Designing a minibinder for TusC

The target is sulfurtransferase complex subunit TusC from the Asgard group.

Target sequence: MENYEKQVVICLIQPPIGTLFPVEGLRMTVALSGDMEPVTVAMDDGVYAFLKGCDRTMYQEHFNFIKEIDLEILVDKRALDERGLTADDLIEGVEVKEHEEIHKLLSSVDVVIPF

Starting binder sequence: SNSIERFLEEYGISPENVLKGFIELLVHIAKKGSISSENIIDIIKYFLRAHSEAFGEDSPEFKDLQELYQKMSENGDISSEEIEEKLEEILESQ

The predicted pose of the binder on its target:
Amino acid sequence: MENYEKQVVICLIQPPIGTLFPVEGLRMTVALSGDMEPVTVAMDDGVYAFLKGCDRTMYQEHFNFIKEIDLEILVDKRALDERGLTADDLIEGVEVKEHEEIHKLLSSVDVVIPF
Amino acid sequence: SNSIERFLEEYGISPENVLKGFIELLVHIAKKGSISSENIIDIIKYFLRAHSEAFGEDSPEFKDLQELYQKMSENGDISSEEIEEKLEEILESQ
Repeated sequence: MENYEKQVVICLIQPPIGTLFPVEGLRMTVALSGDMEPVTVAMDDGVYAFLKGCDRTMYQEHFNFIKEIDLEILVDKRALDERGLTADDLIEGVEVKEHEEIHKLLSSVDVVIPF
Repeated sequence: SNSIERFLEEYGISPENVLKGFIELLVHIAKKGSISSENIIDIIKYFLRAHSEAFGEDSPEFKDLQELYQKMSENGDISSEEIEEKLEEILESQ
């Protein structure tokens, strides 16, 4: 018997440049928040969505709402390391996690939706 | 784009399981009635926009979901019950 709340992770994998997939991912998080508490995880090129200096006009409103309702946004440290980035390169409101923690999370949840 | 396919391969996640999990999530939402039909339409739209290249050629379920989205977008009179029934039919067709 399942509990009332599905565990859902929205993975942002593709960069904000040249595509709108991070926008669709954050829109998904916002839309699902009416029923559940989705966790957003930026990994691979998705980490660029939260880089200081990135133009976030297309998804700033969604990001602000996610923070306002206290939903988690996680960032994969392996993805940062591979790109020569650190937590200091990211805006506030996201939390860097070790890749192993991200992997365990993805393995434990009911639904993973990549963007 | 190939980025989603590469991610799925790295984590050993089949594309069918992502799609099945998403449709099961939609059925769950439709049964609870906690999210409006309009918001369900938006949720489907965001998924389809992001995954059309990864799934479109080889997935009957993805095509069925696209058809459902098209019908919902063209006809505002589809009930939550009909949406749920159609989603369940898609799950059973595998």

Every structure and binding outcome here comes from computation, not experiment.

The first mutant carries Glu10Met and Tyr11Ala in the binder's first helix. Glu10 forms a salt bridge with target Arg78, while Tyr11 rests against target Met43, His103 and Leu106. The variant is predicted to be affinity-neutral. Neither new residue makes steady contact, suggesting that the original interactions are dispensable. The starting design remains the parent, since only an improvement replaces it.

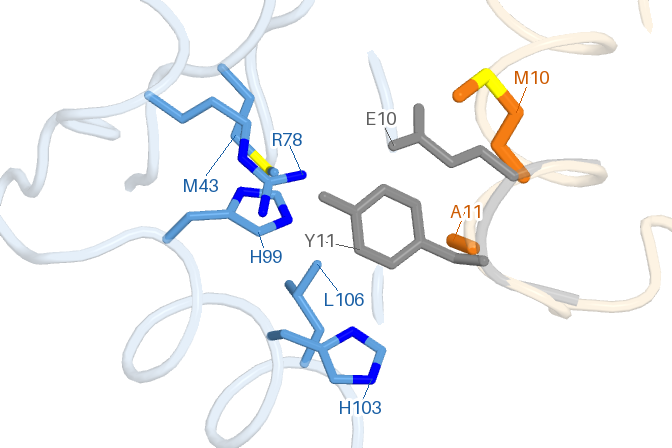
Glu10Met and Tyr11Ala near target Met43, Arg78, His103 and Leu106, with old side chains gray, new ones orange and target residues blue. Only one of the repeated predictions is pictured each time, with dashes for its possible hydrogen bonds; only those that persist from model to model count as bonds in the text.

Ile43Phe and Arg49Tyr alter the third helix, where Ile43 touches target Met28 and Ala31, and Arg49 pairs with target Glu24 close to the like-charged Arg27. With these substitutions, predicted affinity slips. Phe43 trades target Met28 for Leu32, and Tyr49 meets target Phe21 and Glu24 without a salt bridge. The bulkier ring at 43 may fit poorly, though either substitution could be responsible.

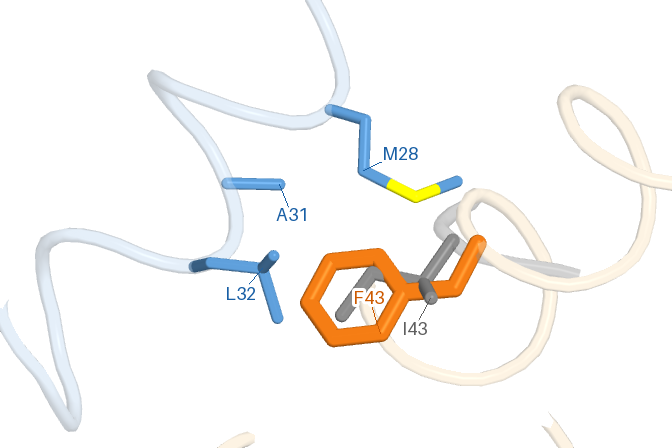
Ile43Phe with target Met28, Ala31 and Leu32.

Next come Ser3Ile, Val18His and His28Leu. Ser3 grazes target Ile13 and Gln14, Val18 grazes target Val112 and Pro114, and His28 lies against target Lys6. Modelled binding gets much worse. Ile3 packs more closely and Leu28 keeps its partner, but salt bridges to target Arg78 and Asp35 disappear. One possible cost is placing polar His18 beside a nonpolar patch.

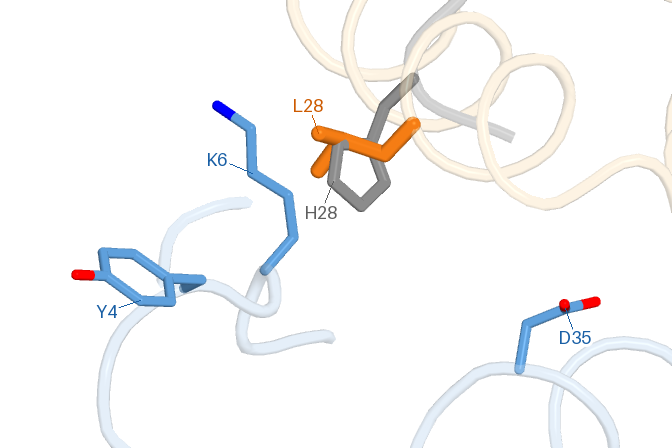
His28Leu with target Tyr4, Lys6 and Asp35.

Another mutant combines Ile35Lys, Arg49His and His51Asn. Loop residue Ile35 touches target Gly34 and Asp35, Arg49 pairs with target Glu24, and His51 hydrogen-bonds to the backbone of target Pro114. Binding is expected to increase, and this mutant becomes the parent. Lys35 forms a salt bridge with target Asp35 and a hydrogen bond to the target's Ala31 backbone. His49 gives up its salt bridge but avoids repulsion from target Arg27, and Asn51 keeps the backbone bond. Better charge matching may help, although no substitution can be credited alone.

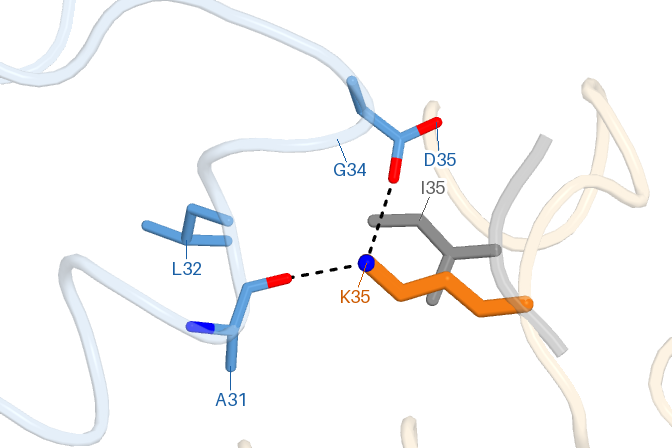
Ile35Lys with target Ala31, Gly34 and Asp35.

Glu10Thr and Lys45Ile replace the partner of target Arg78 and a third-helix residue with no steady target contact. Following these substitutions, the binder is predicted to bind about as strongly as before. Neither new residue engages the target. The Arg78 salt bridge again seems expendable, perhaps because water competes for both charges.

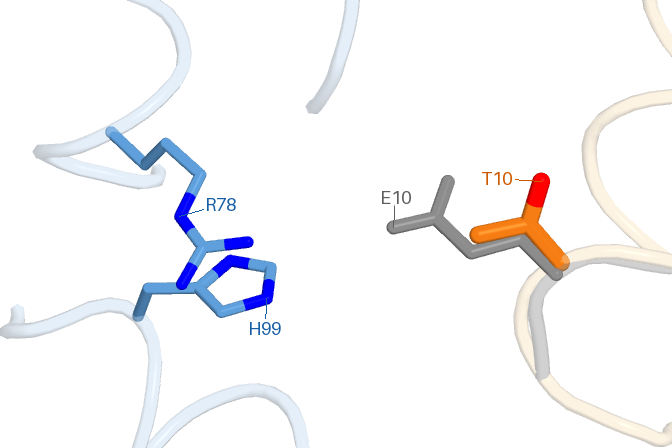
Glu10Thr with target Arg78 and His99.

Consider Ser3Arg, Ile29Leu and Asn51His. Ser3 skims target Ile13 and Gln14, Ile29 in the second helix touches target Met36, and Asn51 bonds to the target's Pro114 backbone. The predicted result is a setback. Arg3 gains salt bridges to target Asp44 and Asp45, and His51 keeps the backbone bond. However, Leu29 shifts to target Asp35, and binder residues 32, 34 and 35 lose polar contacts. Disturbing that region may outweigh the new charge pairs.

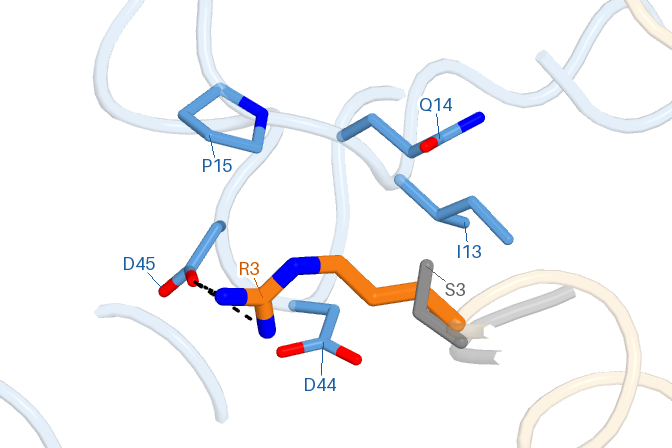
Ser3Arg with target Gln14, Pro15, Asp44 and Asp45.

In the Tyr11Leu, Ala50Met and Asn51Val mutant, the outgoing tyrosine touches target Met43, His99, His103 and Leu106, the alanine touches target Phe21 and Phe115, and the asparagine bonds to target Pro114. The combination is computed to reduce affinity. Leu11 retains only target Leu106, Met50 adds target Pro114, and Val51 loses contact. Since position 11 tolerated alanine, crowding at 50 or the missing hydrogen bond at 51 is a likelier cause.

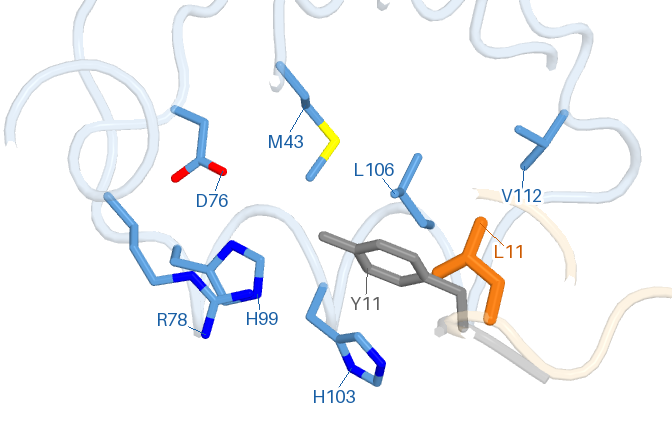
Tyr11Leu with target Met43, His99, His103 and Leu106.

Val18Leu and Glu61Met change a second-helix residue that only brushes target Val112 and Pro114, and a fourth-helix residue with no steady target contact. Predicted affinity climbs, making this mutant the parent. Leu18 now packs against target Pro114, while Met61 stays out of the interface. The longer nonpolar side chain plausibly fills a gap, though an indirect effect of Met61 cannot be excluded.

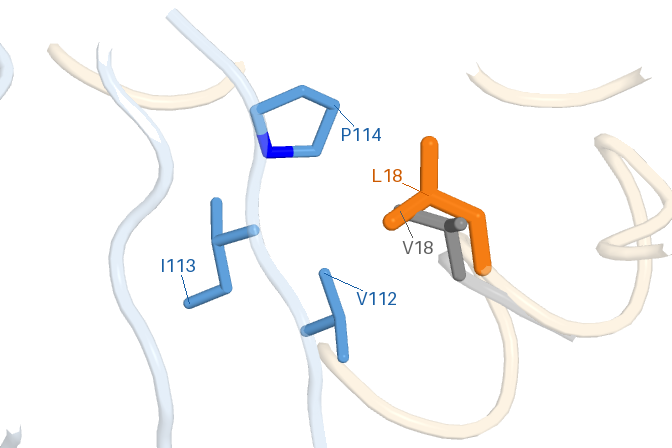
Val18Leu with target Val112, Ile113 and Pro114.

Leu18Trp and Asn51Met replace two partners of target Pro114, one packing against it and the other bonding to its backbone. Modelled binding gets far worse. Trp18 keeps that packing and bonds to the target's Val112 backbone, but Met51 loses contact, and binder Ile4 and Leu25 shed nonpolar partners. The large ring may push the surfaces apart, compounding the lost hydrogen bond at 51.

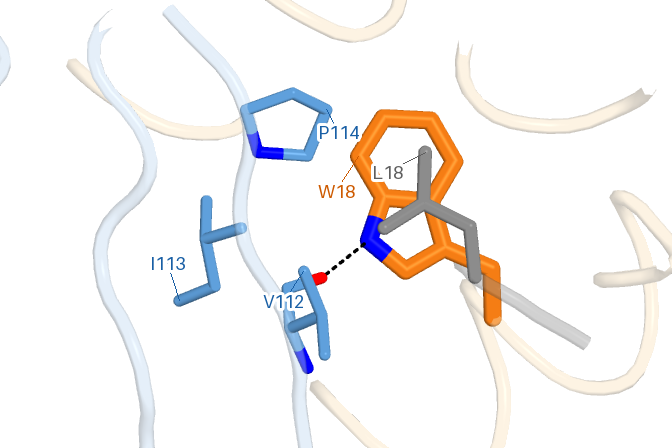
Leu18Trp with target Val112, Ile113 and Pro114.

Now take Phe7Trp, Gly21Gln and Ala50Trp. Phe7 nestles among target Cys11, Ile13, Met43, Leu106, Val112 and Pro114. Gly21 scarcely reaches target Val111, and Ala50 meets target Phe21 and Phe115. Binding is expected to decrease relative to the parent. Trp7 loses target Leu106, Gln21 packs against target Val111, and Trp50 adds target Pro114. Either tryptophan may be too large for a site that is already filled.

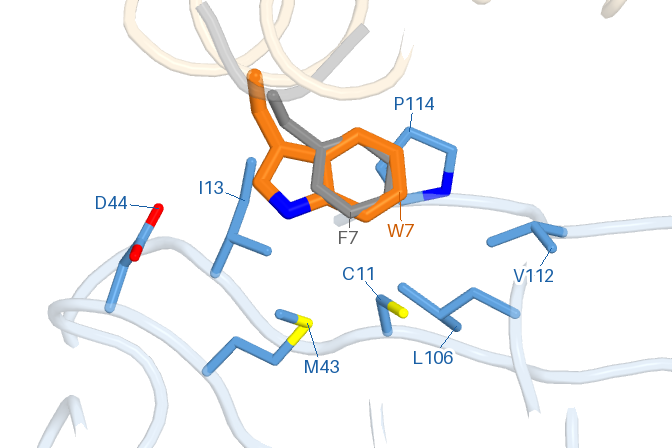
Phe7Trp with target Cys11, Ile13, Met43, Leu106, Val112 and Pro114.

Ile13Asp, Phe22Tyr and Ile43Val alter three nonpolar residues. Binder Ile13, in a loop, touches target Val112, Phe22 touches target Met28 and Ile113, and Ile43 touches target Met28 and Ala31. The mutant is predicted to bind much more weakly. Asp13 loses contact, Tyr22 keeps both partners, and Val43 no longer reaches target Ala31. A charge and a hydroxyl probably suit these greasy surfaces poorly, and the shorter valine may leave a gap.

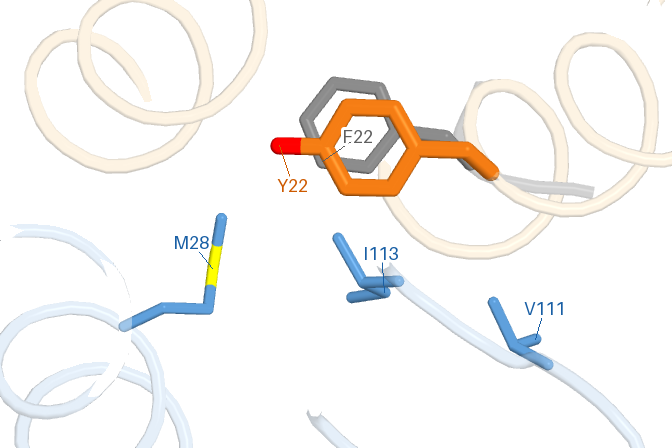
Phe22Tyr with target Met28, Val111 and Ile113.

Phe22His, Glu24Ala and His28Gly all fall in the binder's second helix. Phe22 sits against target Met28 and Ile113, while Glu24 grazes target Lys6 and His28 packs against it. The prediction is a large setback. His22 bonds to the target's Val112 backbone but loses target Met28, Ala24 stays marginal, and Gly28 makes no steady contact. Polarity at 22 may be costly, and glycine tends to destabilize helices.

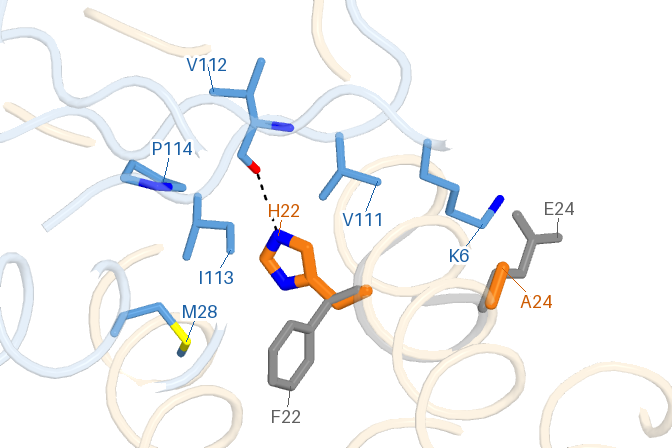
Phe22His and Glu24Ala with target Lys6, Met28, Val112 and Ile113.

The next substitutions are Tyr11Trp, Lys32Arg and Ala50Val. Tyr11 touches target His103 and Leu106, Lys32 forms a salt bridge and a backbone hydrogen bond with target Asp35, and Ala50 touches target Phe21 and Phe115. The variant is computed to be affinity-neutral. Trp11 adds target Met43 and His99, Arg32 keeps the salt bridge, and Val50 adds target Glu24. Position 11 appears permissive, and 50 seems to accept modest growth.

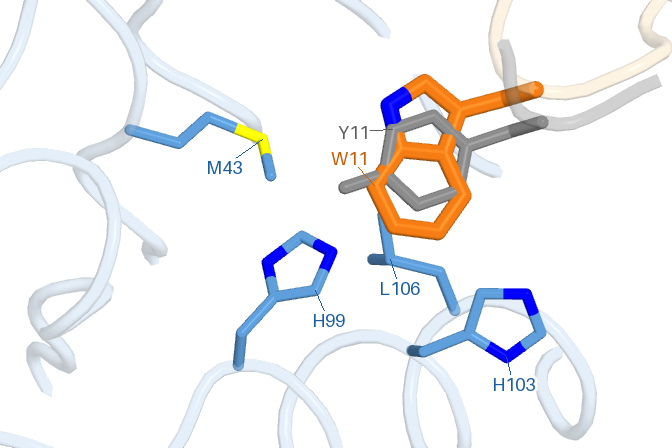
Tyr11Trp with target Met43, His99, His103 and Leu106.

Gly21Glu and Lys35Tyr replace a glycine near target Val111 and the lysine that engages target Ala31 and Asp35. Predicted affinity is preserved. Glu21 remains peripheral, while Tyr35 packs against target Leu32 and Asp35 and bonds to their backbones. These contacts may compensate for the lost salt bridge, so a positive charge at 35 looks optional.

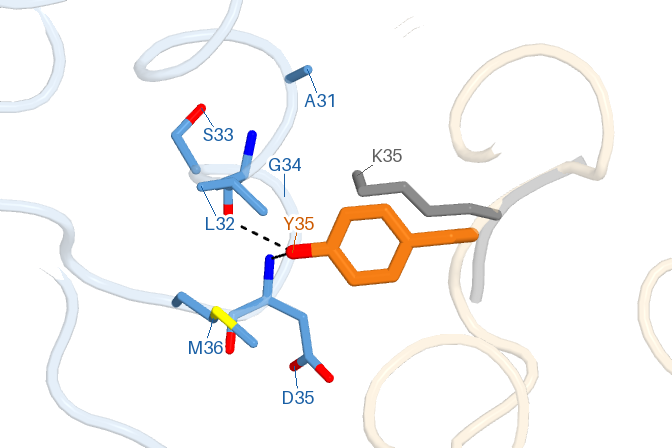
Lys35Tyr with target Ala31, Leu32 and Asp35.

With Ile4Val and Leu25Met, the outgoing isoleucine touches target Pro114 and Phe115, and the leucine spans target Lys6, Val8, Leu32, Met36 and Val111. Modelled binding stays about where it was. Val4 keeps target Pro114, and Met25 keeps target Val8, Leu32 and Met36. Both apparently preserve enough nonpolar packing.

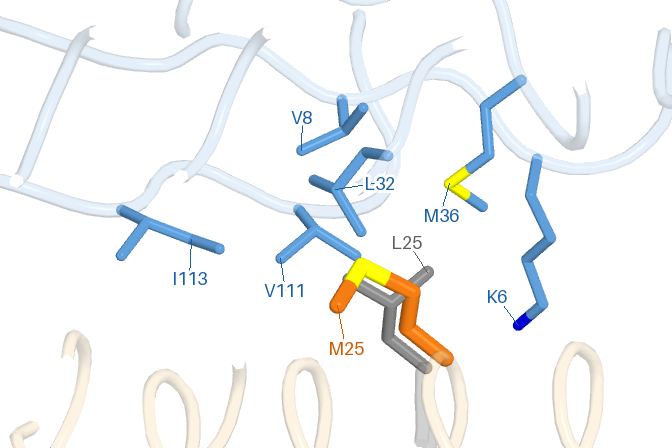
Leu25Met with target Lys6, Val8, Leu32, Met36 and Val111.

Another mutant carries Ser1Asp, His28Glu and Tyr46Leu. Ser1 hydrogen-bonds to target Gln14, His28 touches target Lys6, and Tyr46 covers target Glu24, Arg27, Met28 and Phe115. Binding is expected to stay level with the parent. Asp1 loses contact, Glu28 gains a salt bridge to target Lys6, and binder Lys32 loses its own to target Asp35, so gains and losses may cancel. Leu46 keeps all the tyrosine's partners, suggesting that a ring is unnecessary there.

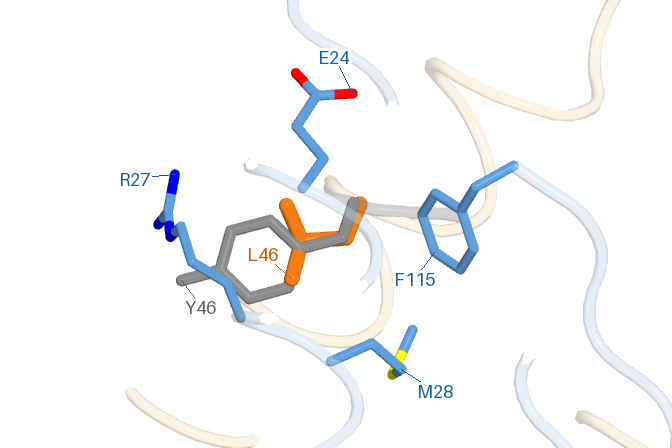
Tyr46Leu with target Glu24, Arg27, Met28 and Phe115.

Ile13Val and Leu18Lys change the binder residues packed against target Val112 and Pro114, respectively. The mutant is predicted to bind far more weakly. Val13 loses contact, and Lys18 shifts to target Val112. Shortening one side chain while bringing a charge onto this nonpolar patch probably spoils the fit.

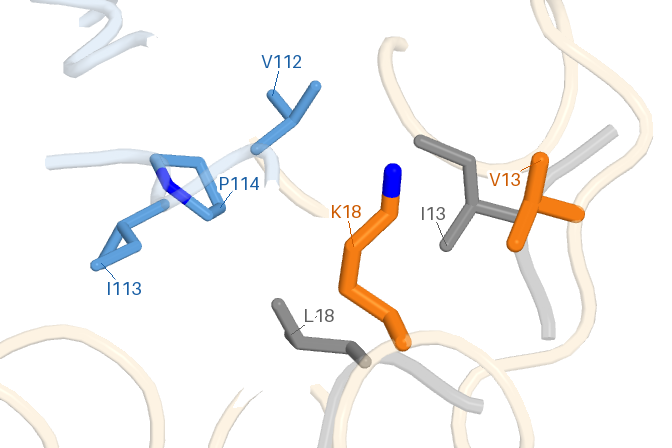
Ile13Val and Leu18Lys with target Val112, Ile113 and Pro114.

Ser3Leu accompanies Phe22His in the next mutant. Ser3 touches target Gln14, and Phe22 lies against target Met28 and Ile113. The computed outcome is a setback. Leu3 adds target Ile13, but His22 only skims its neighbours, and binder Ile13 loses target Val112. Weakened packing at 22 is a plausible cause, although every larger residue tried at 3 also accompanies a predicted loss.

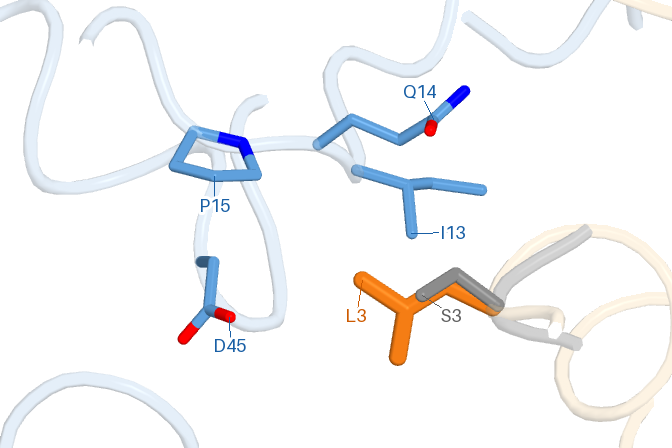
Ser3Leu with target Ile13, Gln14, Pro15 and Asp45.

Phe7Tyr, Tyr11Phe and Ile43Thr each add or remove a hydroxyl. Phe7 occupies the site lined by target Cys11, Met43 and their nonpolar neighbours, Tyr11 touches target His103 and Leu106, and Ile43 touches target Met28 and Ala31. The variant is predicted to reduce affinity. Tyr7 loses target Cys11, Met43 and Leu106, Phe11 gains target Met43, and Thr43 loses target Ala31. Given the tolerance at 11, poorer packing at 7 or 43 is the likely explanation.

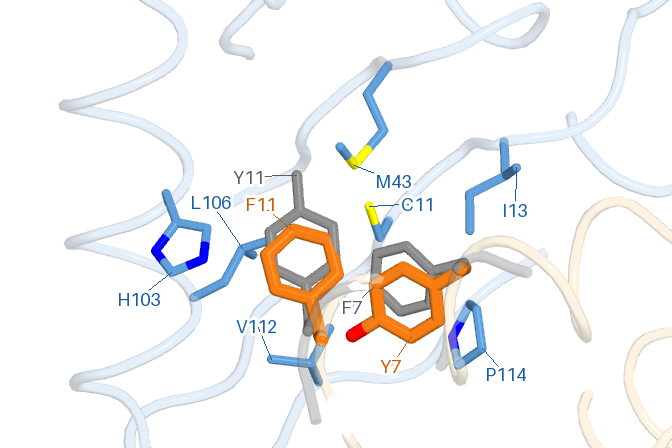
Phe7Tyr and Tyr11Phe with target Cys11, Met43, His103 and Leu106.

The best design by predicted binding is therefore the standing parent, which carries Val18Leu, Ile35Lys, Arg49His, His51Asn and Glu61Met. Its modelled interface is a confident one.

Final binder sequence: SNSIERFLEEYGISPENLLKGFIELLVHIAKKGSKSSENIIDIIKYFLHANSEAFGEDSPMFKDLQELYQKMSENGDISSEEIEEKLEEILESQ

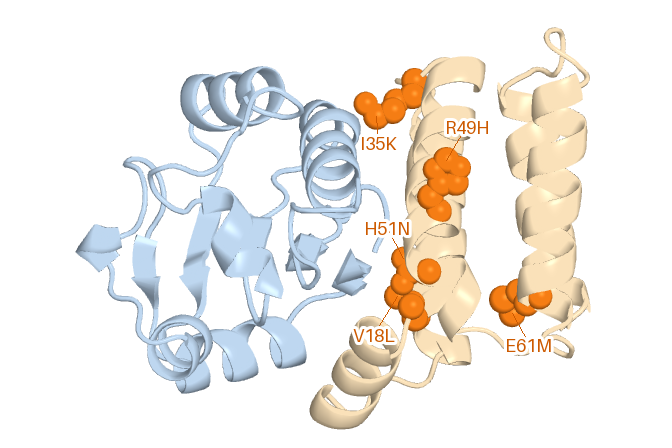
The final complex, with the target pale blue, the binder pale orange and side chains that differ from the start as orange spheres.

The predictions favor closely fitted nonpolar side chains along the target strand from Val111 to Phe115 and the helix bearing Met28 and Ala31. On the binder, that means phenylalanine at 7 and 22, isoleucine at 13 and 43, leucine at 18, leucine or methionine at 25, and a small residue at 50. They also favor asparagine at 51, bonding to the target's Pro114 backbone, and hydrogen-bonding residues at 32 to 35 facing target Asp35. Binder positions 10, 11, 21 and 46 appear more forgiving.

Because the substitutions come in groups, these preferences are inferences. Still, the predictions argue against polar or charged groups at binder positions 7, 13, 18 and 22, oversized residues at 7, 18, 43 and 50, shorter ones at 13 and 43, and nonpolar ones at 51. Extra salt bridges at the edge bring no clear predicted gain.